The surface we're looking at is a patch of two helices and their neighbouring loops on a glucosamine/galactosamine-6-phosphate isomerase domain-containing protein from Planctomycetota. The binder covering it was a nanobody of 123 residues. Every structure and every effect on binding here came from a computer prediction, and nothing was measured.

Here is the target: MNVRRFDQIAALEEAVVGLLREHFEISLPGPHAVMLTGGRTPLGVYGRLADAPARPDDRLHVLVSDERHVPLGSPENNFGRIQPMIAAMGVDGARVMRVHTELGVEAAADRYHRELGRFLEGGGQITLGILGLGADGHVASLFSADDVAGGKGRYALAVRRGDGVDRVSVTRDLILKVARLVFVVAGAEKAEIAGKLADDPRSTTAGQVVEGVARVELWFSR

And here is the starting nanobody: QVQLQESGGGLVQAGGSLRLSCTTSGLTIARYLLSWFRQAPGEEREFVGAINGAGGYTDYADSVKGRFTISRDNAKNTFYLQMNSLKTEDTAVYYCAAFNLFSGDRSLDNHYWGQGTQVTVSS

Computed backbone of the complex, before any changes:
Amino acid sequence: MNVRRFDQIAALEEAVVGLLREHFEISLPGPHAVMLTGGRTPLGVYGRLADAPARPDDRLHVLVSDERHVPLGSPENNFGRIQPMIAAMGVDGARVMRVHTELGVEAAADRYHRELGRFLEGGGQITLGILGLGADGHVASLFSADDVAGGKGRYALAVRRGDGVDRVSVTRDLILKVARLVFVVAGAEKAEIAGKLADDPRSTTAGQVVEGVARVELWFSR
Amino acid sequence: QVQLQESGGGLVQAGGSLRLSCTTSGLTIARYLLSWFRQAPGEEREFVGAINGAGGYTDYADSVKGRFTISRDNAKNTFYLQMNSLKTEDTAVYYCAAFNLFSGDRSLDNHYWGQGTQVTVSS
């Protein structure tokens, strides 16, 4: 796995701003997309790109790796946190592939699955995906081997959290369609799992999920 | 310094309408989740509704759906609560609040709060 280490979180954020701007501004003749993620680490990046937006072509789509099954009016909703950047770029609502959390979680997952499928069947290309890494080694909202297996043959699935908030997650099948994946990871509490992903990817759910993607990178700041 | 100030409260007959305003300073609305809460005497503060300052997406408590509408005017740094078909149960102090969408902390402790405006619905 290609690993980039950063001395400071600010340097990591600056690099991710450049990465996202580059991919947002790729001009392609057909539909294309960037997959975005929630979590604390990318919030500074999203804020900078909301203030100084990229200027995409009229075929750029955006999608999210996963969503908490909470309303758009909740601080916990990932899309709500990303929306200022998307709005500043002028991406039309028809090109925003979000999870519709107003539906029940299974119906939301089914709708997201079908929307992602239509994008790909229409020749859509996902040029970049950014991902977080859980301290337990999960990626998106795929927490276990059962979650990964349950997603076979689908682009999105509902993940039930008996003691937490339910999720809608992209699947390994969707992730395998992404041309370039970059794990964006920050904090001392993530150092051990980042090391495992780098040195023994198959010891983590994240590493198992991304196996077979042509270009996978880990960008880490302690 | 971030400041929020409610206005437009008052006395209204049941079945009537009232519009509250929240004027903000020291923030850019497009970066915030903008919310209304209310508190009746002796009760806990309760969520009324929210609007995403950038995209305009809304969410409402079940008790007010179909009767209340949140809107925003980003050029004026102001957001609103239109209250229709008011009931005596809507009597409360109404607070506006703002939560920075780029904040990593998701708790209510990171909301900026207005000082409140009284709404009284008489029968």

I'll number each chain sequentially, without an antibody scheme. At the start, the nanobody's CDR1 formed a salt bridge from Arg31 to target Asp51. CDR2 lay along target residues between Leu72 and Pro84, while CDR3 reached from the target's Pro75 loop, across Arg81, to the helix bearing Tyr46. Each mutant was made from the best design so far, which I'll call the parent.

The double replacement D59E/F99L appeared to impair predicted binding severely. In the parent, binder Asp59 rested against target Gly73, and binder Phe99 against target Pro75 and Arg81. The mutant could not be placed reliably on the target, so there were no new contacts to interpret, and neither replacement could be blamed alone. Both were dropped.

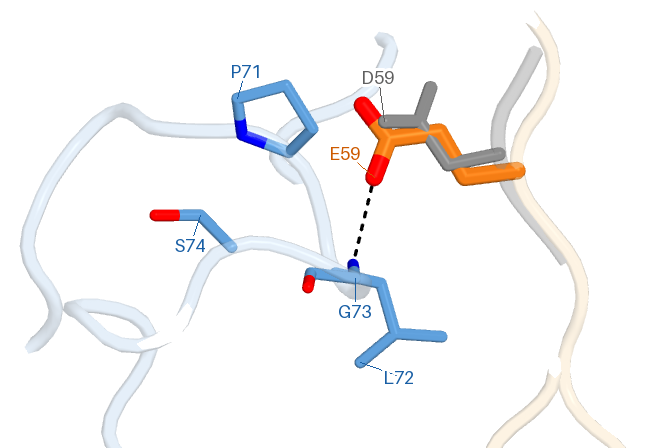
Here is D59E near target Pro71, Leu72 and Gly73, with the old side chain gray, the new one orange and the target's residues blue. These views use one predicted model apiece and draw its polar contacts as dashes; the text counts only contacts that most of the models share.

Next came R106I, and predicted affinity for the target improved. Binder Arg106 had made a salt bridge with target Glu76 and hydrogen bonds to the backbone of Pro75 and Glu76, but it also sat near the target's positively charged Arg68 and Arg81. Isoleucine simply packed against Pro75 and Glu76, and binder Ala50 gained contact with target Gly73. Relief from charge repulsion plausibly outweighed the lost polar bonds. This mutant became the parent.

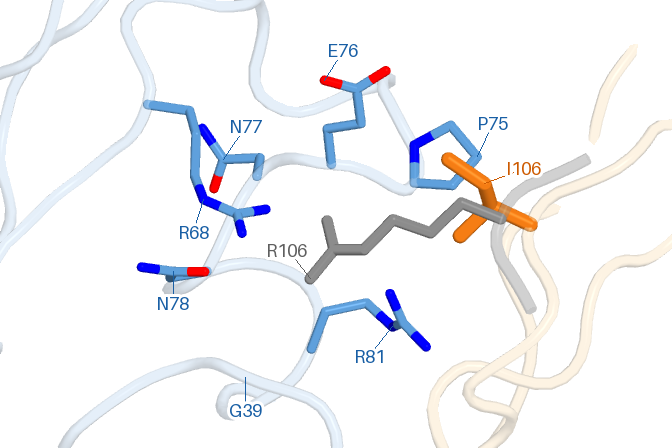
R106I is shown among target Arg68, Pro75, Glu76 and Arg81.

For this binder, F102L was predicted to hinder binding. Phe102, in CDR3, had spanned the target's helices, touching Tyr46 and Gly47 on one and Pro84 on the other. Leucine kept Tyr46 and Gly47 but lost Pro84, suggesting that it was too small to cover what the flat ring had covered. Phenylalanine stayed.

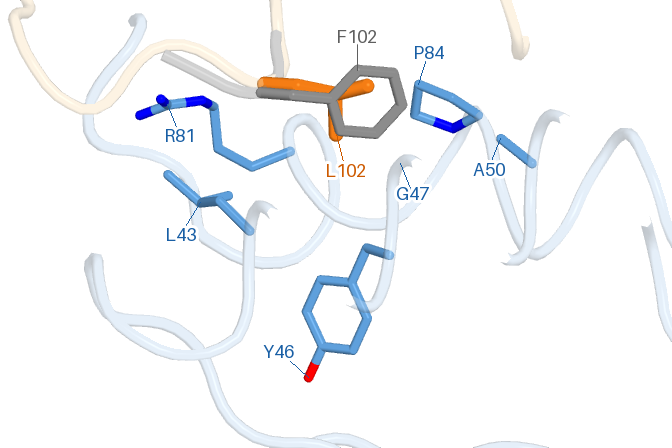
F102L is shown with target Tyr46, Gly47 and Pro84.

What happened to predicted binding with Y57S was that it stayed about where it was. Tyr57, in CDR2, had lain against target Leu72, Phe79 and Gln83, whereas serine reached only Leu72. Apparently the ring's additional contacts brought little net benefit. The parent was kept.

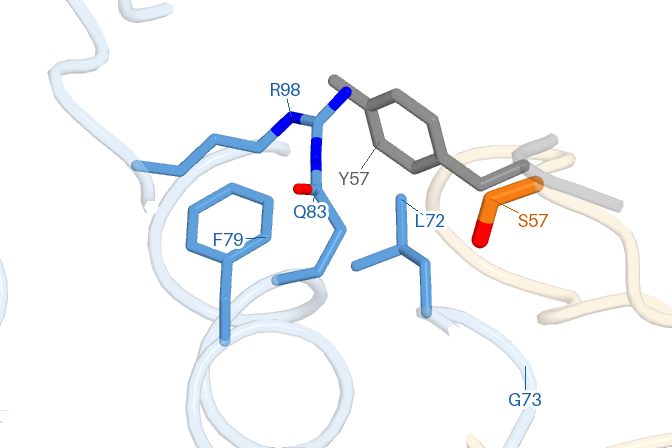
Here is Y57S beside target Leu72, Phe79 and Gln83.

Relative to the parent, Y57N seemed to leave modelled complex formation essentially unaffected. Asparagine likewise kept only target Leu72, while binder Asn52 picked up a hydrogen bond to target Gln83. With two smaller polar residues each standing in for tyrosine, this looked like a tolerant position, though the parent retained Tyr57.

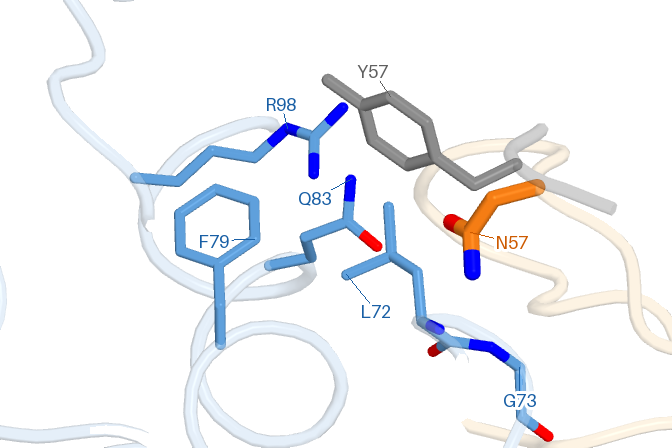
Y57N is drawn with target Leu72, Phe79 and Gln83.

Engineered into the parent, F102W sharply loosened predicted binding. Where phenylalanine had fitted against target Tyr46, Gly47 and Pro84, tryptophan yielded no trustworthy arrangement of the complex. Its larger double ring may not have fitted between the helices, but there were no contacts to check that against. It was discarded.

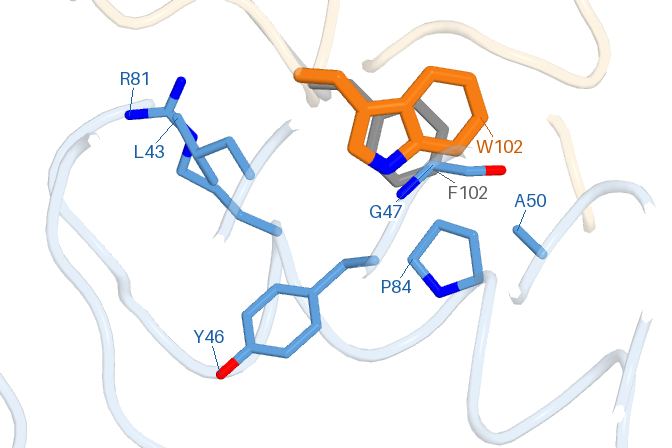
This view places F102W by target Tyr46, Gly47 and Pro84.

A50Y, in the binder's CDR2, appeared to weaken computed binding greatly. The alanine had touched target Gly73, and tyrosine touched both Leu72 and Gly73. Elsewhere, however, binder Ala54 lost target Gln83 and binder Asp59 lost target Gly73. My reading is that the bulky ring propped CDR2 away from the surface, gaining contact at its neighbours' expense. Alanine was retained.

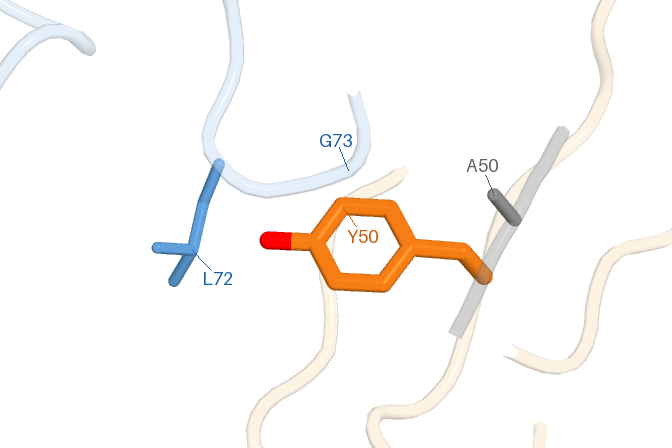
The binder's A50Y is shown next to target Leu72 and Gly73.

Then came L101I, and predicted affinity worsened. Like leucine, isoleucine at this CDR3 position made a backbone hydrogen bond to target Arg81 and nestled against Arg81 and Pro84. The losses lay elsewhere, with binder Ala50 leaving target Gly73 and binder Ala54 leaving target Gln83. Isoleucine branches closer to the backbone, which may have shifted how the nanobody sat. Leucine stayed.

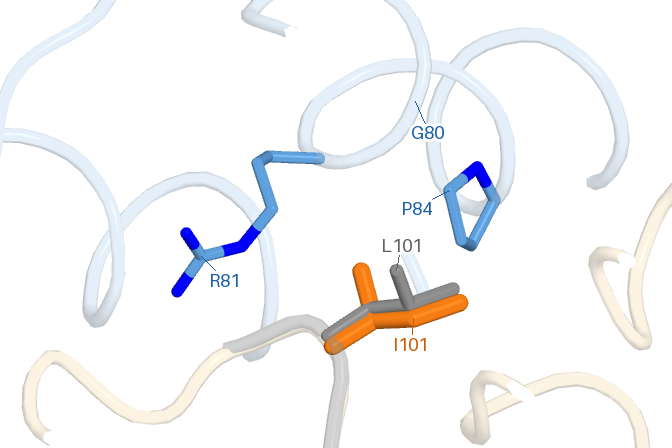
Here is L101I with target Gly80, Arg81 and Pro84.

For this binder, F102V was expected to hinder binding badly. Valine still touched target Gly47 and Pro84 but lost the phenylalanine's contact with Tyr46, and binder Ala50 and Asp59 both came away from target Gly73. Like leucine at this position, it seemed unable to fill the whole site. The parent did not change.

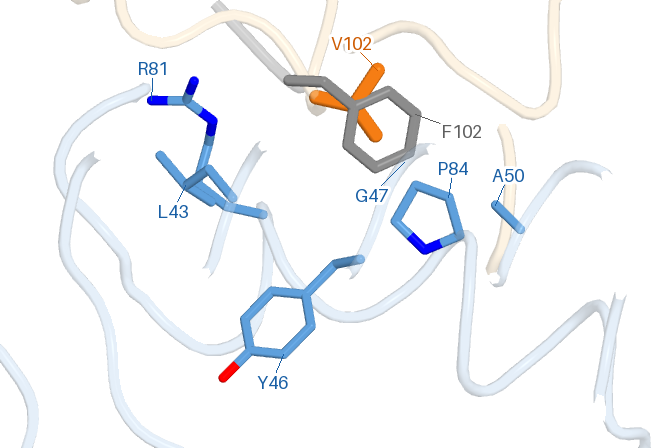
F102V is drawn among target Tyr46, Gly47 and Pro84.

What happened with H111Y was that predicted binding went up. His111, in CDR3, had made no consistent contact with the target, and tyrosine just grazed target Pro75. Aromatic rings often sit well against proline, although so faint a touch hardly explained the gain. The mutant became the parent, now carrying R106I/H111Y.

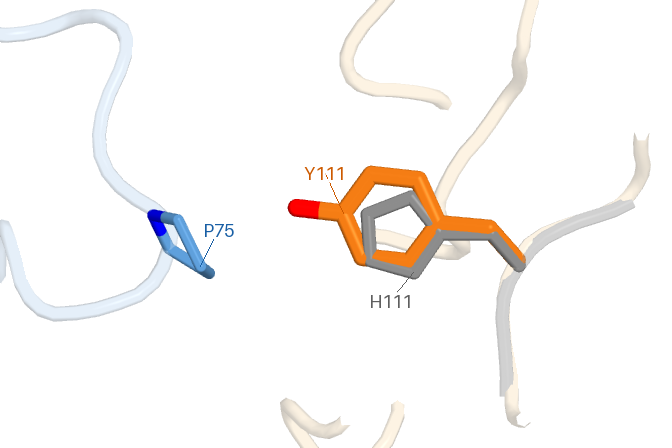
H111Y is shown beside target Pro75.

Relative to that parent, F102Y seemed to strongly disfavor complex formation in the prediction. Both rings contacted the target's Tyr46, Gly47, Ala50 and Pro84, and the only loss was between binder Ala54 and target Gln83. The contacts did little to explain so large a drop. Perhaps the added hydroxyl was crowded, or buried without a hydrogen-bonding partner. Phe102 was kept.

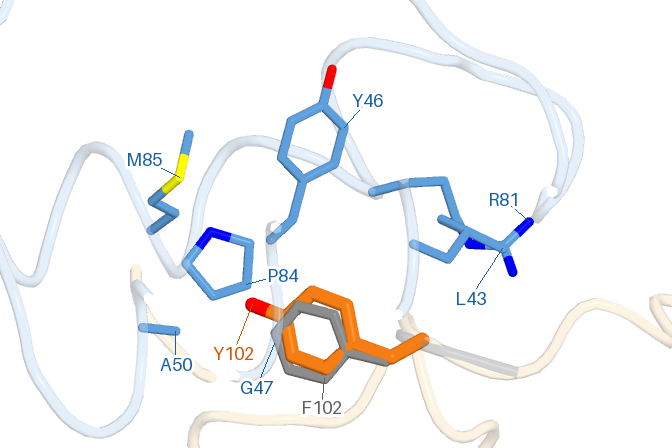
This is F102Y with the target's Tyr46, Gly47, Ala50 and Pro84.

Built into the parent, G55V/L101V loosened modelled binding a great deal. In CDR2, Gly55 had only brushed target Gln83. Valine pressed against it, while binder Ala54 and Tyr57 lost their hold on that residue. In CDR3, Val101 kept leucine's backbone hydrogen bond to target Arg81 and its packing against Arg81 and Pro84. Crowding around Gln83, branching near the backbone at 101, or both could have been responsible. Neither replacement went forward.

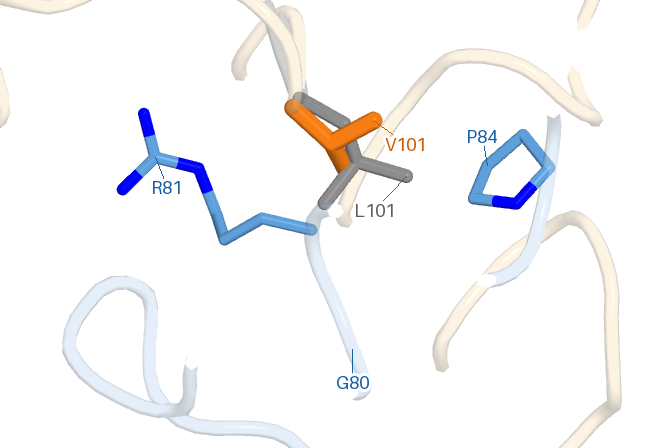
L101V is shown with target Gly80, Arg81 and Pro84.

L101D appeared to impair predicted binding drastically. Leucine had covered target Arg81 and Pro84, but with aspartate no dependable binding position emerged. You might expect an acid to pair well with arginine. The likelier need here was for a nonpolar side chain against the proline ring and the arginine's hydrocarbon stem. The parent stood.

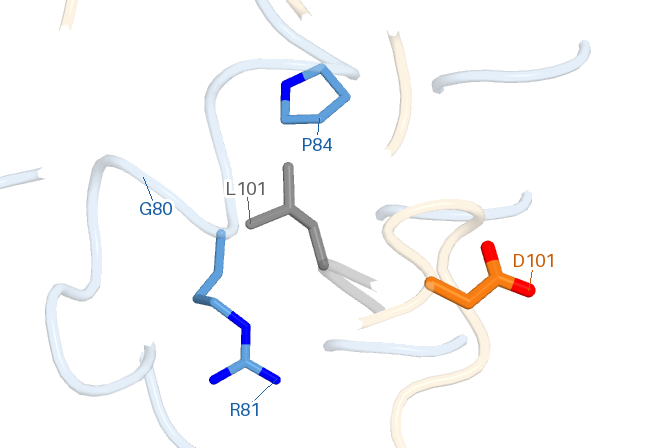
L101D is laid onto the parent's pose, near target Gly80, Arg81 and Pro84.

With D59I, computed affinity for the target fell. Aspartate and isoleucine at this CDR2 position both lay against target Pro71 and Gly73, though binder Tyr57 lost target Phe79 in the mutant. The contacts gave no clear cause, but a small polar group may have suited the target loop's backbone better than a branched hydrocarbon did. Asp59 remained.

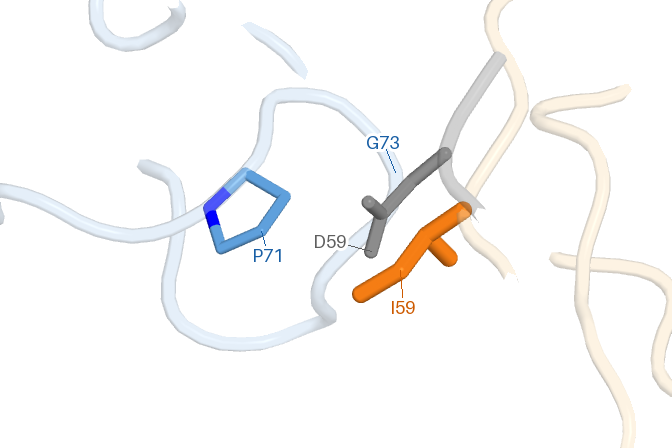
Here is D59I beside target Pro71 and Gly73.

For this binder, N52A/I106T was predicted to help binding. In CDR2, Asn52 had hydrogen-bonded to the backbone of target Gly80 and leaned on Gln83, whereas alanine only skimmed Gln83. In CDR3, Thr106 kept isoleucine's packing against target Pro75 and Glu76 and added a hydrogen bond to Glu76.

The rest of CDR2 also resettled. The backbone of binder Gly55 now hydrogen-bonded to target Gln83, which binder Ala54 no longer touched. Binder Tyr57 traded target Phe79 for Gly80, and binder Asp59 left target Pro71 while gaining a hydrogen bond to the backbone of Gly73. Threonine may have restored a polar bond without arginine's repulsion, and alanine may have let CDR2 sit more comfortably, but neither was tested alone. Both were carried forward.

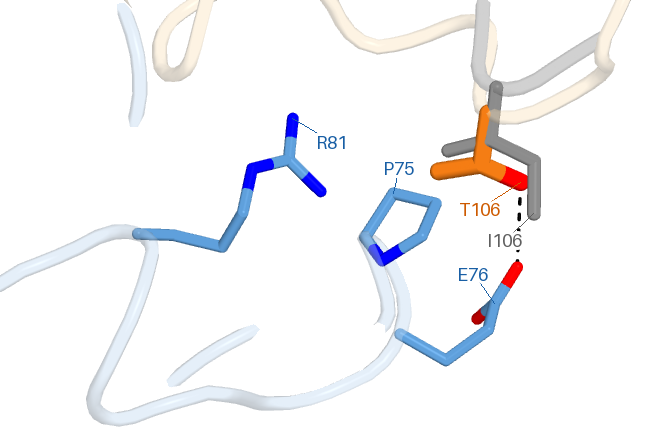
I106T is shown with target Pro75, Glu76 and Arg81.

That mutant was the best design overall. It differed from the start by N52A/R106T/H111Y and was predicted to bind far better, with a confidently modelled interface.

Here is its sequence: QVQLQESGGGLVQAGGSLRLSCTTSGLTIARYLLSWFRQAPGEEREFVGAIAGAGGYTDYADSVKGRFTISRDNAKNTFYLQMNSLKTEDTAVYYCAAFNLFSGDTSLDNYYWGQGTQVTVSS

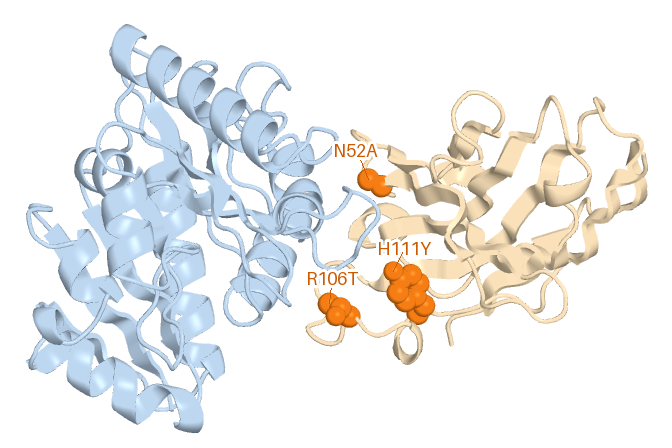
This is the whole final complex, with the target pale blue, the binder pale orange and the side chains that differ from the start as orange spheres.

So what did this target want from a binder? The predictions favored a nonpolar centre of closely matched shape in CDR3. That meant phenylalanine at 102, spanning the target's Tyr46, Gly47, Ala50 and Pro84, and leucine at 101, against target Arg81 and Pro84. Around them, binder Phe99 covered target Pro75 and Arg81, the backbones of Leu101 and Ser103 hydrogen-bonded to Arg81, and binder Arg31 paired with target Asp51, although the separate worth of these contacts was not established.

Near the target's Pro75 and Glu76, the predictions favored tyrosine at binder position 111 and a compact, uncharged residue at 106, with the best result coming from Thr106 together with Ala52. In CDR2 they favored keeping Ala50 and Asp59 against target Gly73, while position 57 accepted smaller polar residues. They argued against arginine at 106, a bulky ring at 50, isoleucine or an acid at 101, and making Phe102 smaller, larger or more polar.